Side-chain replacements in a minibinder against exodeoxyribonuclease VII small subunit

The target is the exodeoxyribonuclease VII small subunit from Synechococcales.

Target sequence: MTAAKKREPRASRVASEEMARESWATELAELSYNQARIALELALGQLQSEDLEVEAMADLYRLALGYARRCEQVLEQVEQEIIQLDTSNLEEER

Starting binder: LNLVKPVIERAEKRAAEVEKIIADPNSSSSEIFDAIADDIKAYNKDLDDGLKKLEEIEKEVFN

Here is the predicted structure of the unmutated complex.
């Protein structure tokens, strides 16, 4: 019987962090606009609240850019949908 | 309709400037932090403004 509780949730949490990093690109593609905005704002908060090395600041910035670009992609998609519908409602070029 | 393209163009210009500051060996950590924070704040505002404008136009198209 190994009721050793010493390496409990800590090891599980580390594995979750590694998984999140490796699937980050995939998760970016699946984020809703609101989810990406929340992640962007959290990254900004981390930058403002921490005394980071330059390399860490650059890494966090590039992560934030990923979230922001996802937001742009969603907005572009919405804009294209509106253009297609607007074109259908307006006189087309002859 | 060209609401999102200016957001993208401004974001690209800001990112280029921030990357120059990060790469400059003379930049202090404070300068890099400020540049990054200012970029993300401006990006956030542009995204929010763009979304609001698109929602307004959507209502006009759909009644």
């Amino acid at each position: 019987m190994t009721a050793a509780k010493k390496r409990e949730p800590r090891a599980s949490r580390v594995a979750s962090e590694e998984m999140a990093r490796e699937s980050w690109a995939t998760e970016l593609a699946e984020l809703s606009y609101n989810q990406a905005r929340i992640a962007l704002e959290l990254a900004l908060g981390q930058l403002q609240s921490e005394d980071l090395e330059v390399e860490a600041m650059a890494d966090l910035y590039r992560l934030a850019l990923g979230y922001a670009r996802r937001c742009e992609q969603v907005l572009e998609q919405v804009e294209q949908e509106i253009i297609q519908l607007d074109t259908s409602n307006l006189e087309e070029e002859r | 309709l060209n609401l999102v393209k200016p957001v993208i163009e401004r974001a690209e210009k800001r990112a280029a400037e921030v990357e120059k500051i990060i790469a400059d060996p003379n930049s202090s950590s404070s300068e890099i932090f400020d540049a990054i924070a200012d970029d993300i704040k401006a990006y956030n505002k542009d995204l929010d403004d763009g979304l609001k404008k698109l929602e307004e136009i959507e209502k006009e198209v759909f009644n």

Every structure and every change in binding described here is a prediction, not a measurement.

1. Problem: What does L54P, in the binder's second helix, do? Solution: Predicted binding is much weaker, and the starting design remains the parent. Binder L54 rests against target L75 and E79, whereas the variant cannot be placed reliably. Proline lacks the backbone NH that a helix needs, so it probably distorts the helix as well as removing leucine's packing.

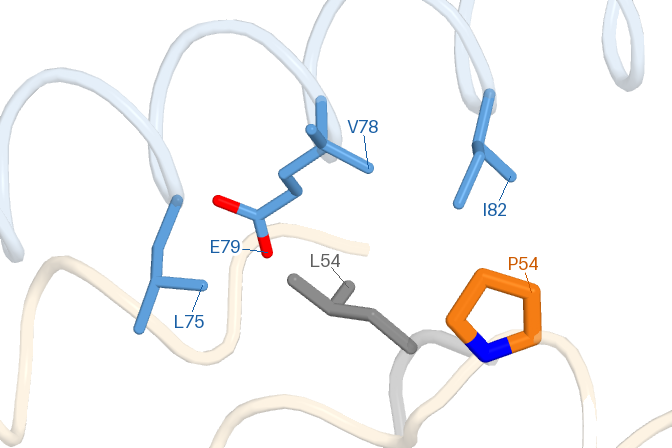
L54P overlaid on the parent's pose near target L75, V78, E79 and I82, with the old side chain gray, the new one orange and target residues blue. Throughout, dashed lines are the polar contacts of just the one model drawn; only those that persist from model to model count as bonds in the text.

2. Problem: How do E19I and L47K, one in each binder helix, fare? Solution: The pair comes out far behind in the prediction and is dropped. In the parent, E19 forms a salt bridge with target R62, while L47 lies against target R37, C71 and E72 and has a backbone hydrogen bond with Y33. The variant has no dependable pose. Losing the charge pair or pushing lysine's charge into a packed site could each be responsible.

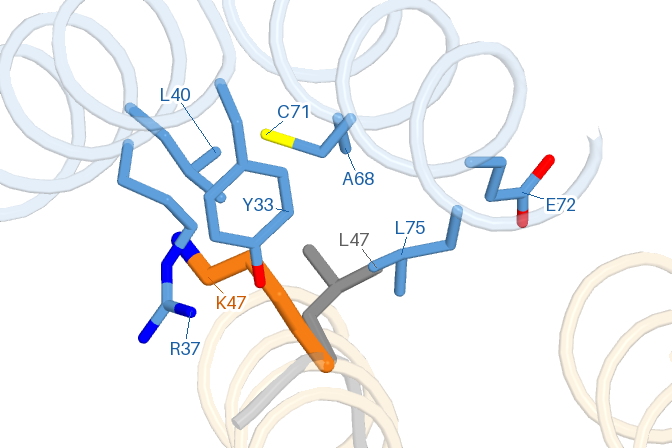
L47K overlaid on the parent's pose, among target residues including Y33, R37, C71 and E72.

3. Problem: What follows from A15I and V18W in the first helix? Solution: They are predicted to destabilize the complex greatly, so the parent stays. Binder V18 sits against target Y61, which binder A15 only grazes. Two larger side chains may crowd that tyrosine, though without a credible bound structure neither can be singled out.

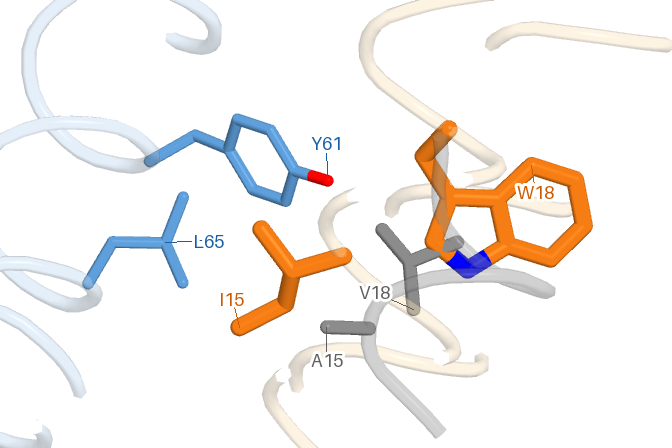
A15I and V18W beside target Y61 and L65.

4. Problem: What is the effect of L51F in the second helix? Solution: Predicted binding is stronger, and this variant becomes the parent. Like leucine, phenylalanine contacts target Y33 and L75, while binder L47 loses its packing against target R37. The ring may fill this hydrophobic patch better in this particular parent, but the unchanged partners leave the reason uncertain.

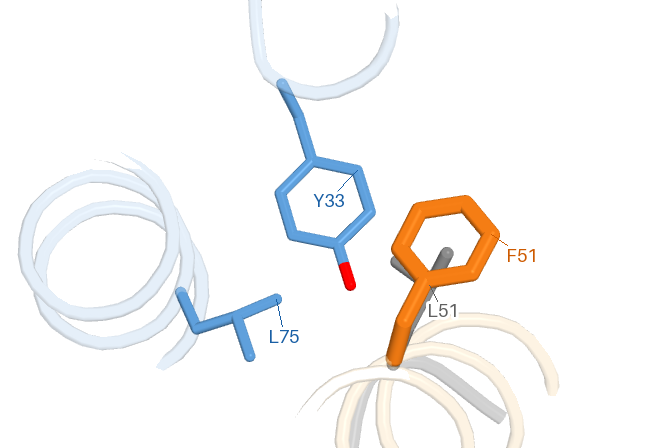
L51F with target Y33 and L75.

5. Problem: What happens with L1W at the binder's N-terminus and L47G in its second helix? Solution: The variant falls far behind in the prediction and is set aside. The parent's L1 touches target E79, I82 and I83, and its L47 touches target A68, C71 and E72; no trustworthy pose emerges afterward. Glycine removes packing and tends to loosen helices, which makes L47G a plausible cause, although the bulky tryptophan may contribute.

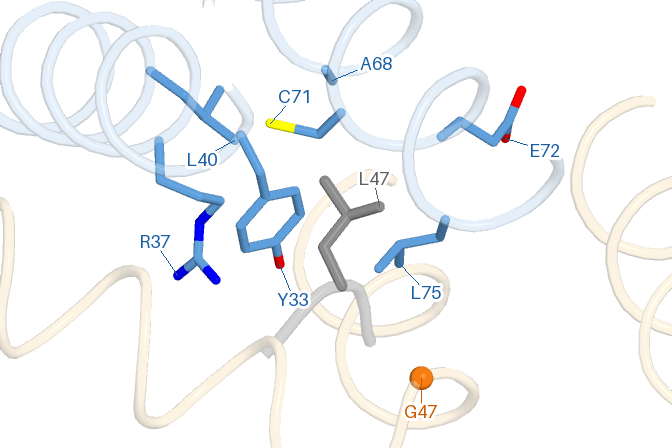
L47G overlaid on the parent's pose, near target Y33, A68, C71 and E72.

6. Problem: How does F33A, early in the second helix, compare? Solution: Predicted binding is about the same, and the parent keeps F33. Its ring reaches target L52, V54 and M57, while alanine reaches only M57. That extra hydrophobic coverage appears dispensable.

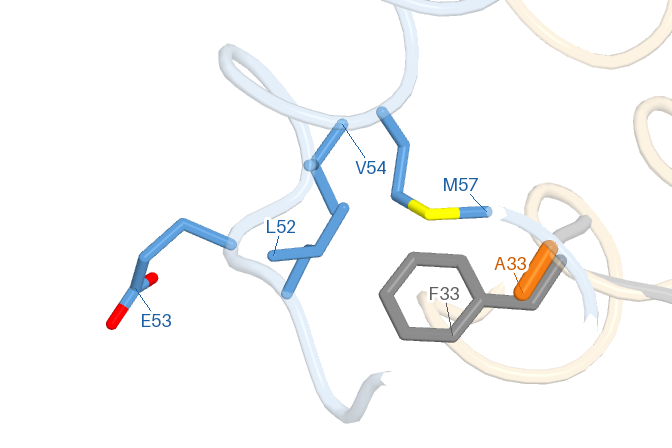
F33A alongside target L52, E53, V54 and M57.

7. Problem: What do I8N and V18Q do in the first helix? Solution: Predicted binding is far weaker, and neither is kept. Binder I8 leans on target E72 and binder V18 on target Y61, but the variant finds no convincing placement. Polar amides are costly to bury without hydrogen-bond partners, so one or both positions probably need a nonpolar side chain.

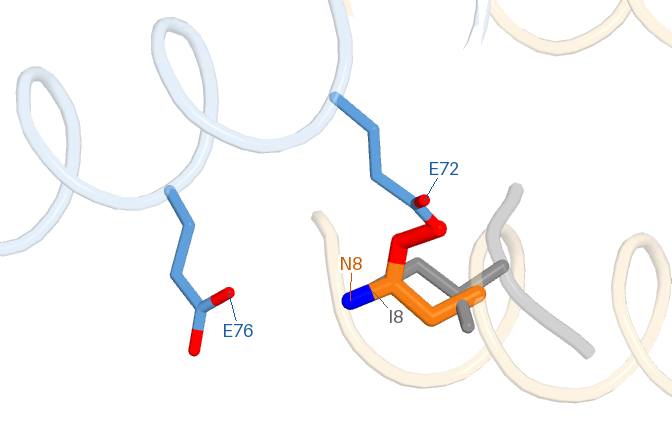
I8N next to target E72 and E76.

8. Problem: What comes of L3I in the opening loop with N44L in the second helix? Solution: This variant comes out ahead in the prediction and is the new parent. Binder position 3 keeps its backbone hydrogen bond to target E79. Binder N44 hydrogen-bonds to target R37, whereas leucine nestles against target R37, L40 and E41. Elsewhere, contacts shift, with binder E19 regaining its salt bridge to target R62. Leucine may suit target L40 and the carbon stems of its charged neighbors, but its effect is not separated from that of L3I.

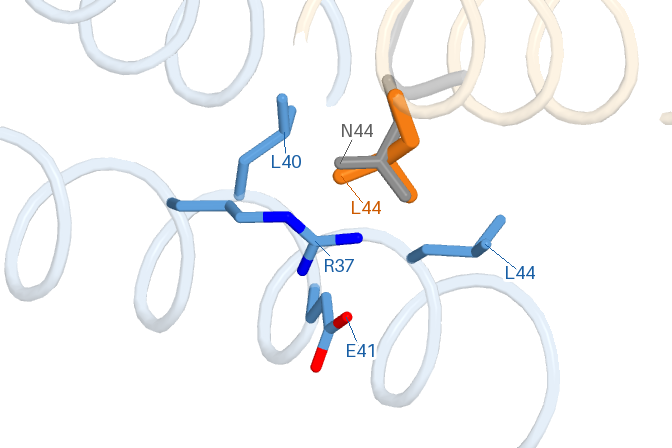
N44L among target R37, L40, E41 and L44.

9. Problem: How do N2R and V4H, near the binder's N-terminus, perform? Solution: They are predicted to destabilize the complex and are discarded. Binder R2 gains a backbone hydrogen bond to target E79. Binder H4 retains valine's contacts with target L75, E76 and E79 and adds a hydrogen bond to E79, while binder I8 loses touch with target E76. The contacts do not readily explain the result; burying polar groups may cost more than the new bonds return.

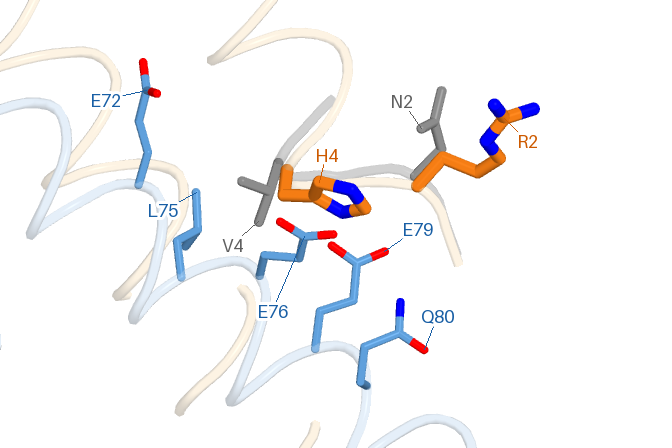
V4H and N2R near target L75, E76, E79 and Q80.

10. Problem: What about A37Y and L44I in the second helix? Solution: The prediction is essentially level, so the parent stands. Binder Y37 lies against target L44, L47 and Q48, where alanine made little contact. Binder I44 still meets target L40 but no longer R37 or E41. A gain and a loss may cancel, or both replacements may matter little.

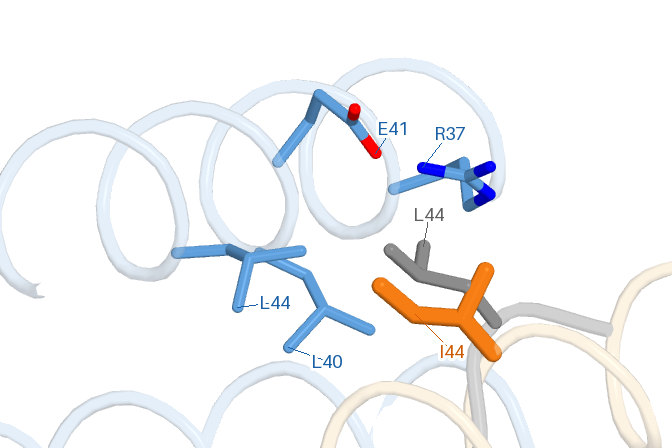
Binder L44I with target R37, L40, E41 and L44.

11. Problem: What does I36A do in the second helix? Solution: Predicted binding is weaker, and I36 is retained. Isoleucine fits among target L47, M57 and Y61, while alanine no longer reaches M57. The smaller side chain probably leaves this hydrophobic site underfilled.

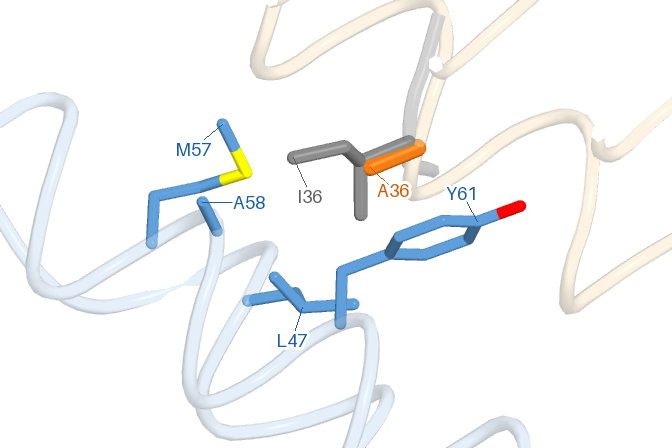
I36A amid target L47, M57, A58 and Y61.

12. Problem: How do D48E and F51L, a helical turn apart, fare together? Solution: They come out neither ahead nor behind in the prediction and are not adopted. Either acid at binder position 48 forms a salt bridge with target R37, and either hydrophobic residue at 51 meets target Y33 and L75. The preserved chemistry may explain the tie.

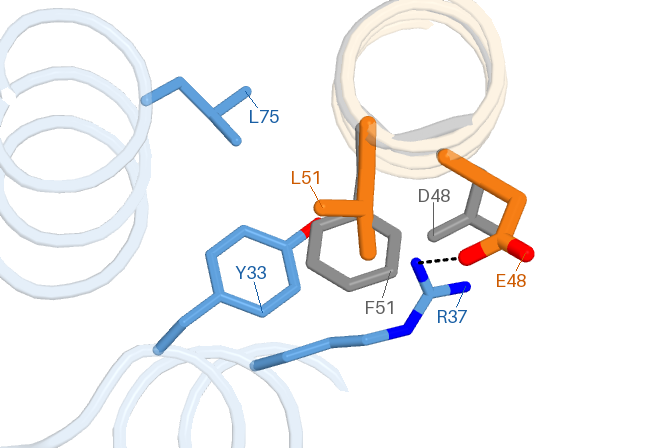
F51L and D48E facing target Y33, R37 and L75.

13. Problem: What does F51L do alone? Solution: Predicted binding hardly changes, and F51 stays. Leucine again contacts target Y33 and L75. Phenylalanine's advantage in variant 4 therefore seems to depend on the surrounding sequence, which now includes binder I3 and L44.

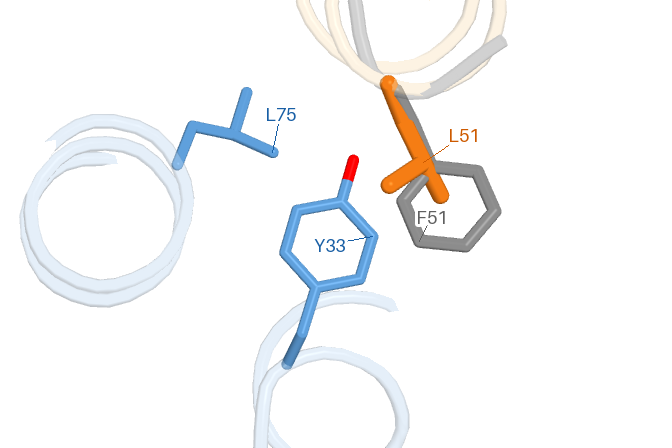
F51L beside target Y33 and L75.

14. Problem: And D48E alone? Solution: It ties with the parent in the prediction and is not carried forward. Here glutamate only brushes target Y33, and aspartate's salt bridge to target R37 is lost. That bridge apparently contributes little, as is common for charge pairs exposed to water.

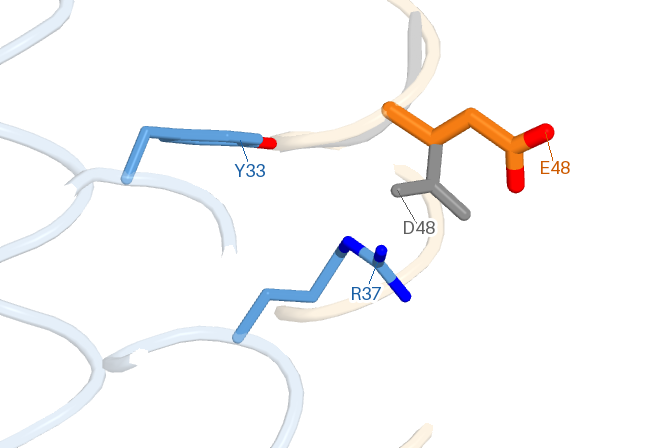
D48E near target Y33 and R37.

15. Problem: What results from L1K at the N-terminus and K41V in the second helix? Solution: The predicted stability of the complex is about the same, leaving the parent in place. Binder L1 rests on target E79, I82 and I83, whereas lysine only skims E79 and I83. Binder V41 contacts target L44 just as lysine does. Close packing by the binder's first residue thus seems optional.

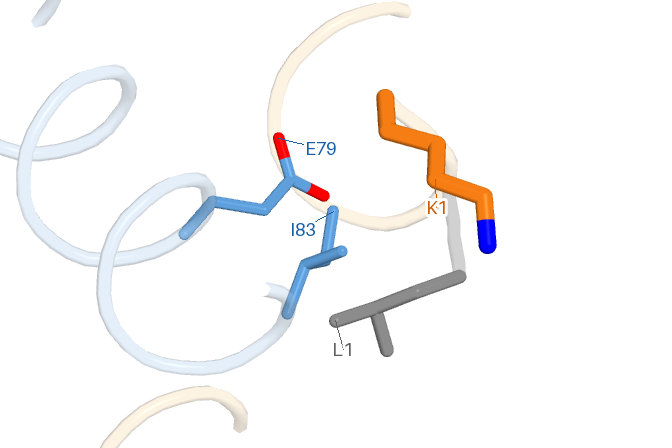
L1K near target E79 and I83, with the parent overlaid on the variant's pose.

16. Problem: How does V4L, at the start of the first helix, compare? Solution: Predicted binding holds steady, and the parent keeps V4. Leucine preserves the packing against target L75, E76 and E79 and the backbone hydrogen bond to E79. The site seems to accept a larger aliphatic side chain without rewarding it.

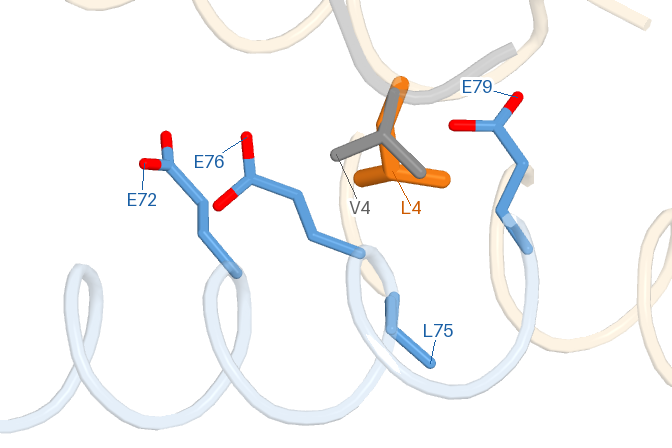
V4L with target E72, L75, E76 and E79.

17. Problem: What do I57A and F62L do near the binder's C-terminus? Solution: They are predicted to stabilize the complex, and both pass into the new parent. Binder I57 lies against target I82 and binder F62 against target L85; their smaller successors make only glancing contact. Meanwhile, binder V61 gains a backbone hydrogen bond to target N89. Less bulk may let the helix end settle differently, but neither replacement can be credited alone.

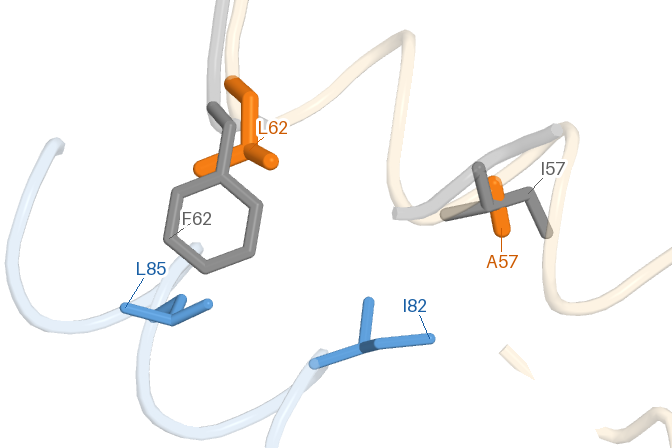
F62L and I57A beside target I82 and L85.

18. Problem: What is the effect of Y43K in the middle of the second helix? Solution: The variant draws level in the prediction, and Y43 remains. Tyrosine contacts target L65, A68 and E72 and hydrogen-bonds to E72, while lysine touches only A68. The contacts do not account for the tie, though attraction between lysine and the nearby target E72 might compensate.

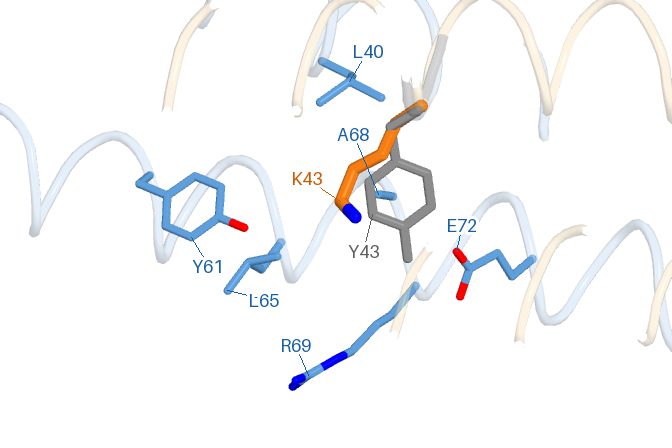
Y43K among target residues including L65, A68, R69 and E72.

19. Problem: How do K41T and F51M in the second helix fare? Solution: Predicted binding is much the same, so the parent is unchanged. Threonine largely gives up lysine's contact with target L44, while methionine takes over phenylalanine's packing against target Y33 and L75. A flexible hydrophobic chain appears adequate at binder position 51.

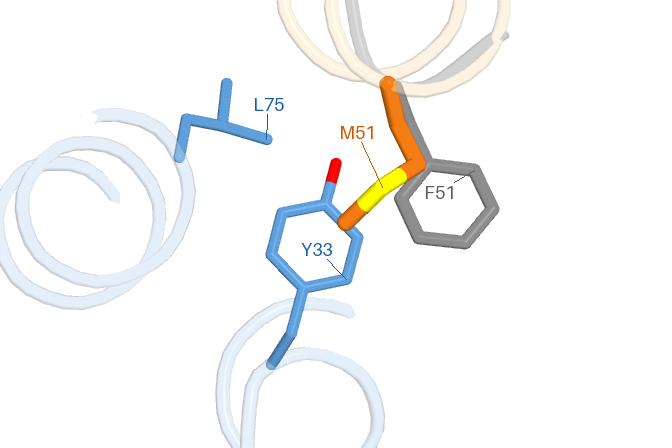
F51M with target Y33 and L75.

The best design overall is variant 17, which carries L3I, N44L, L51F, I57A and F62L. It comes out far ahead of the starting binder in the prediction, and its interface is modelled with confidence.

Final binder: LNIVKPVIERAEKRAAEVEKIIADPNSSSSEIFDAIADDIKAYLKDLDDGFKKLEEAEKEVLN

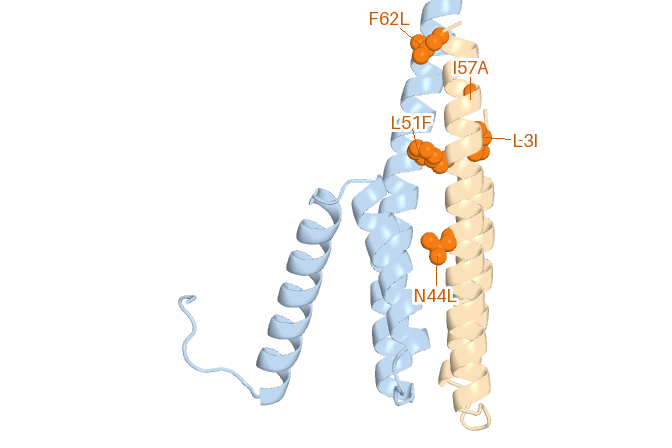
The whole final complex, with the target pale blue, the binder pale orange and the side chains that differ from the start as orange spheres.

The predictions favor a binder with intact helices that presents a nonpolar face along the target's helices. The clearest single case is binder position 36, where isoleucine is preferred to alanine against target L47, M57 and Y61. Paired replacements suggest keeping aliphatic residues at binder position 8 by target E72, at 18 by target Y61, and at 47 by target A68 and C71. They also support leucine at binder position 44 against target R37 and L40, and smaller residues at binder positions 57 and 62 together. Binder position 51 suits a sizeable hydrophobic side chain against target Y33 and L75: phenylalanine leads in one parent, while leucine and methionine keep pace in later ones. Binder E19, opposite target R62, is prudent to retain, although its role is never isolated.

Binder positions 1, 33, 41, 43 and 48 tolerate at least some change with little predicted effect. The predictions disfavor proline in place of binder L54, and the combinations that put lysine or glycine at 47, extra bulk at 15 and 18, amides at 8 and 18, or arginine and histidine at 2 and 4. Added contacts alone do not ensure stronger predicted binding; a side chain whose size and polarity match its site appears to matter more.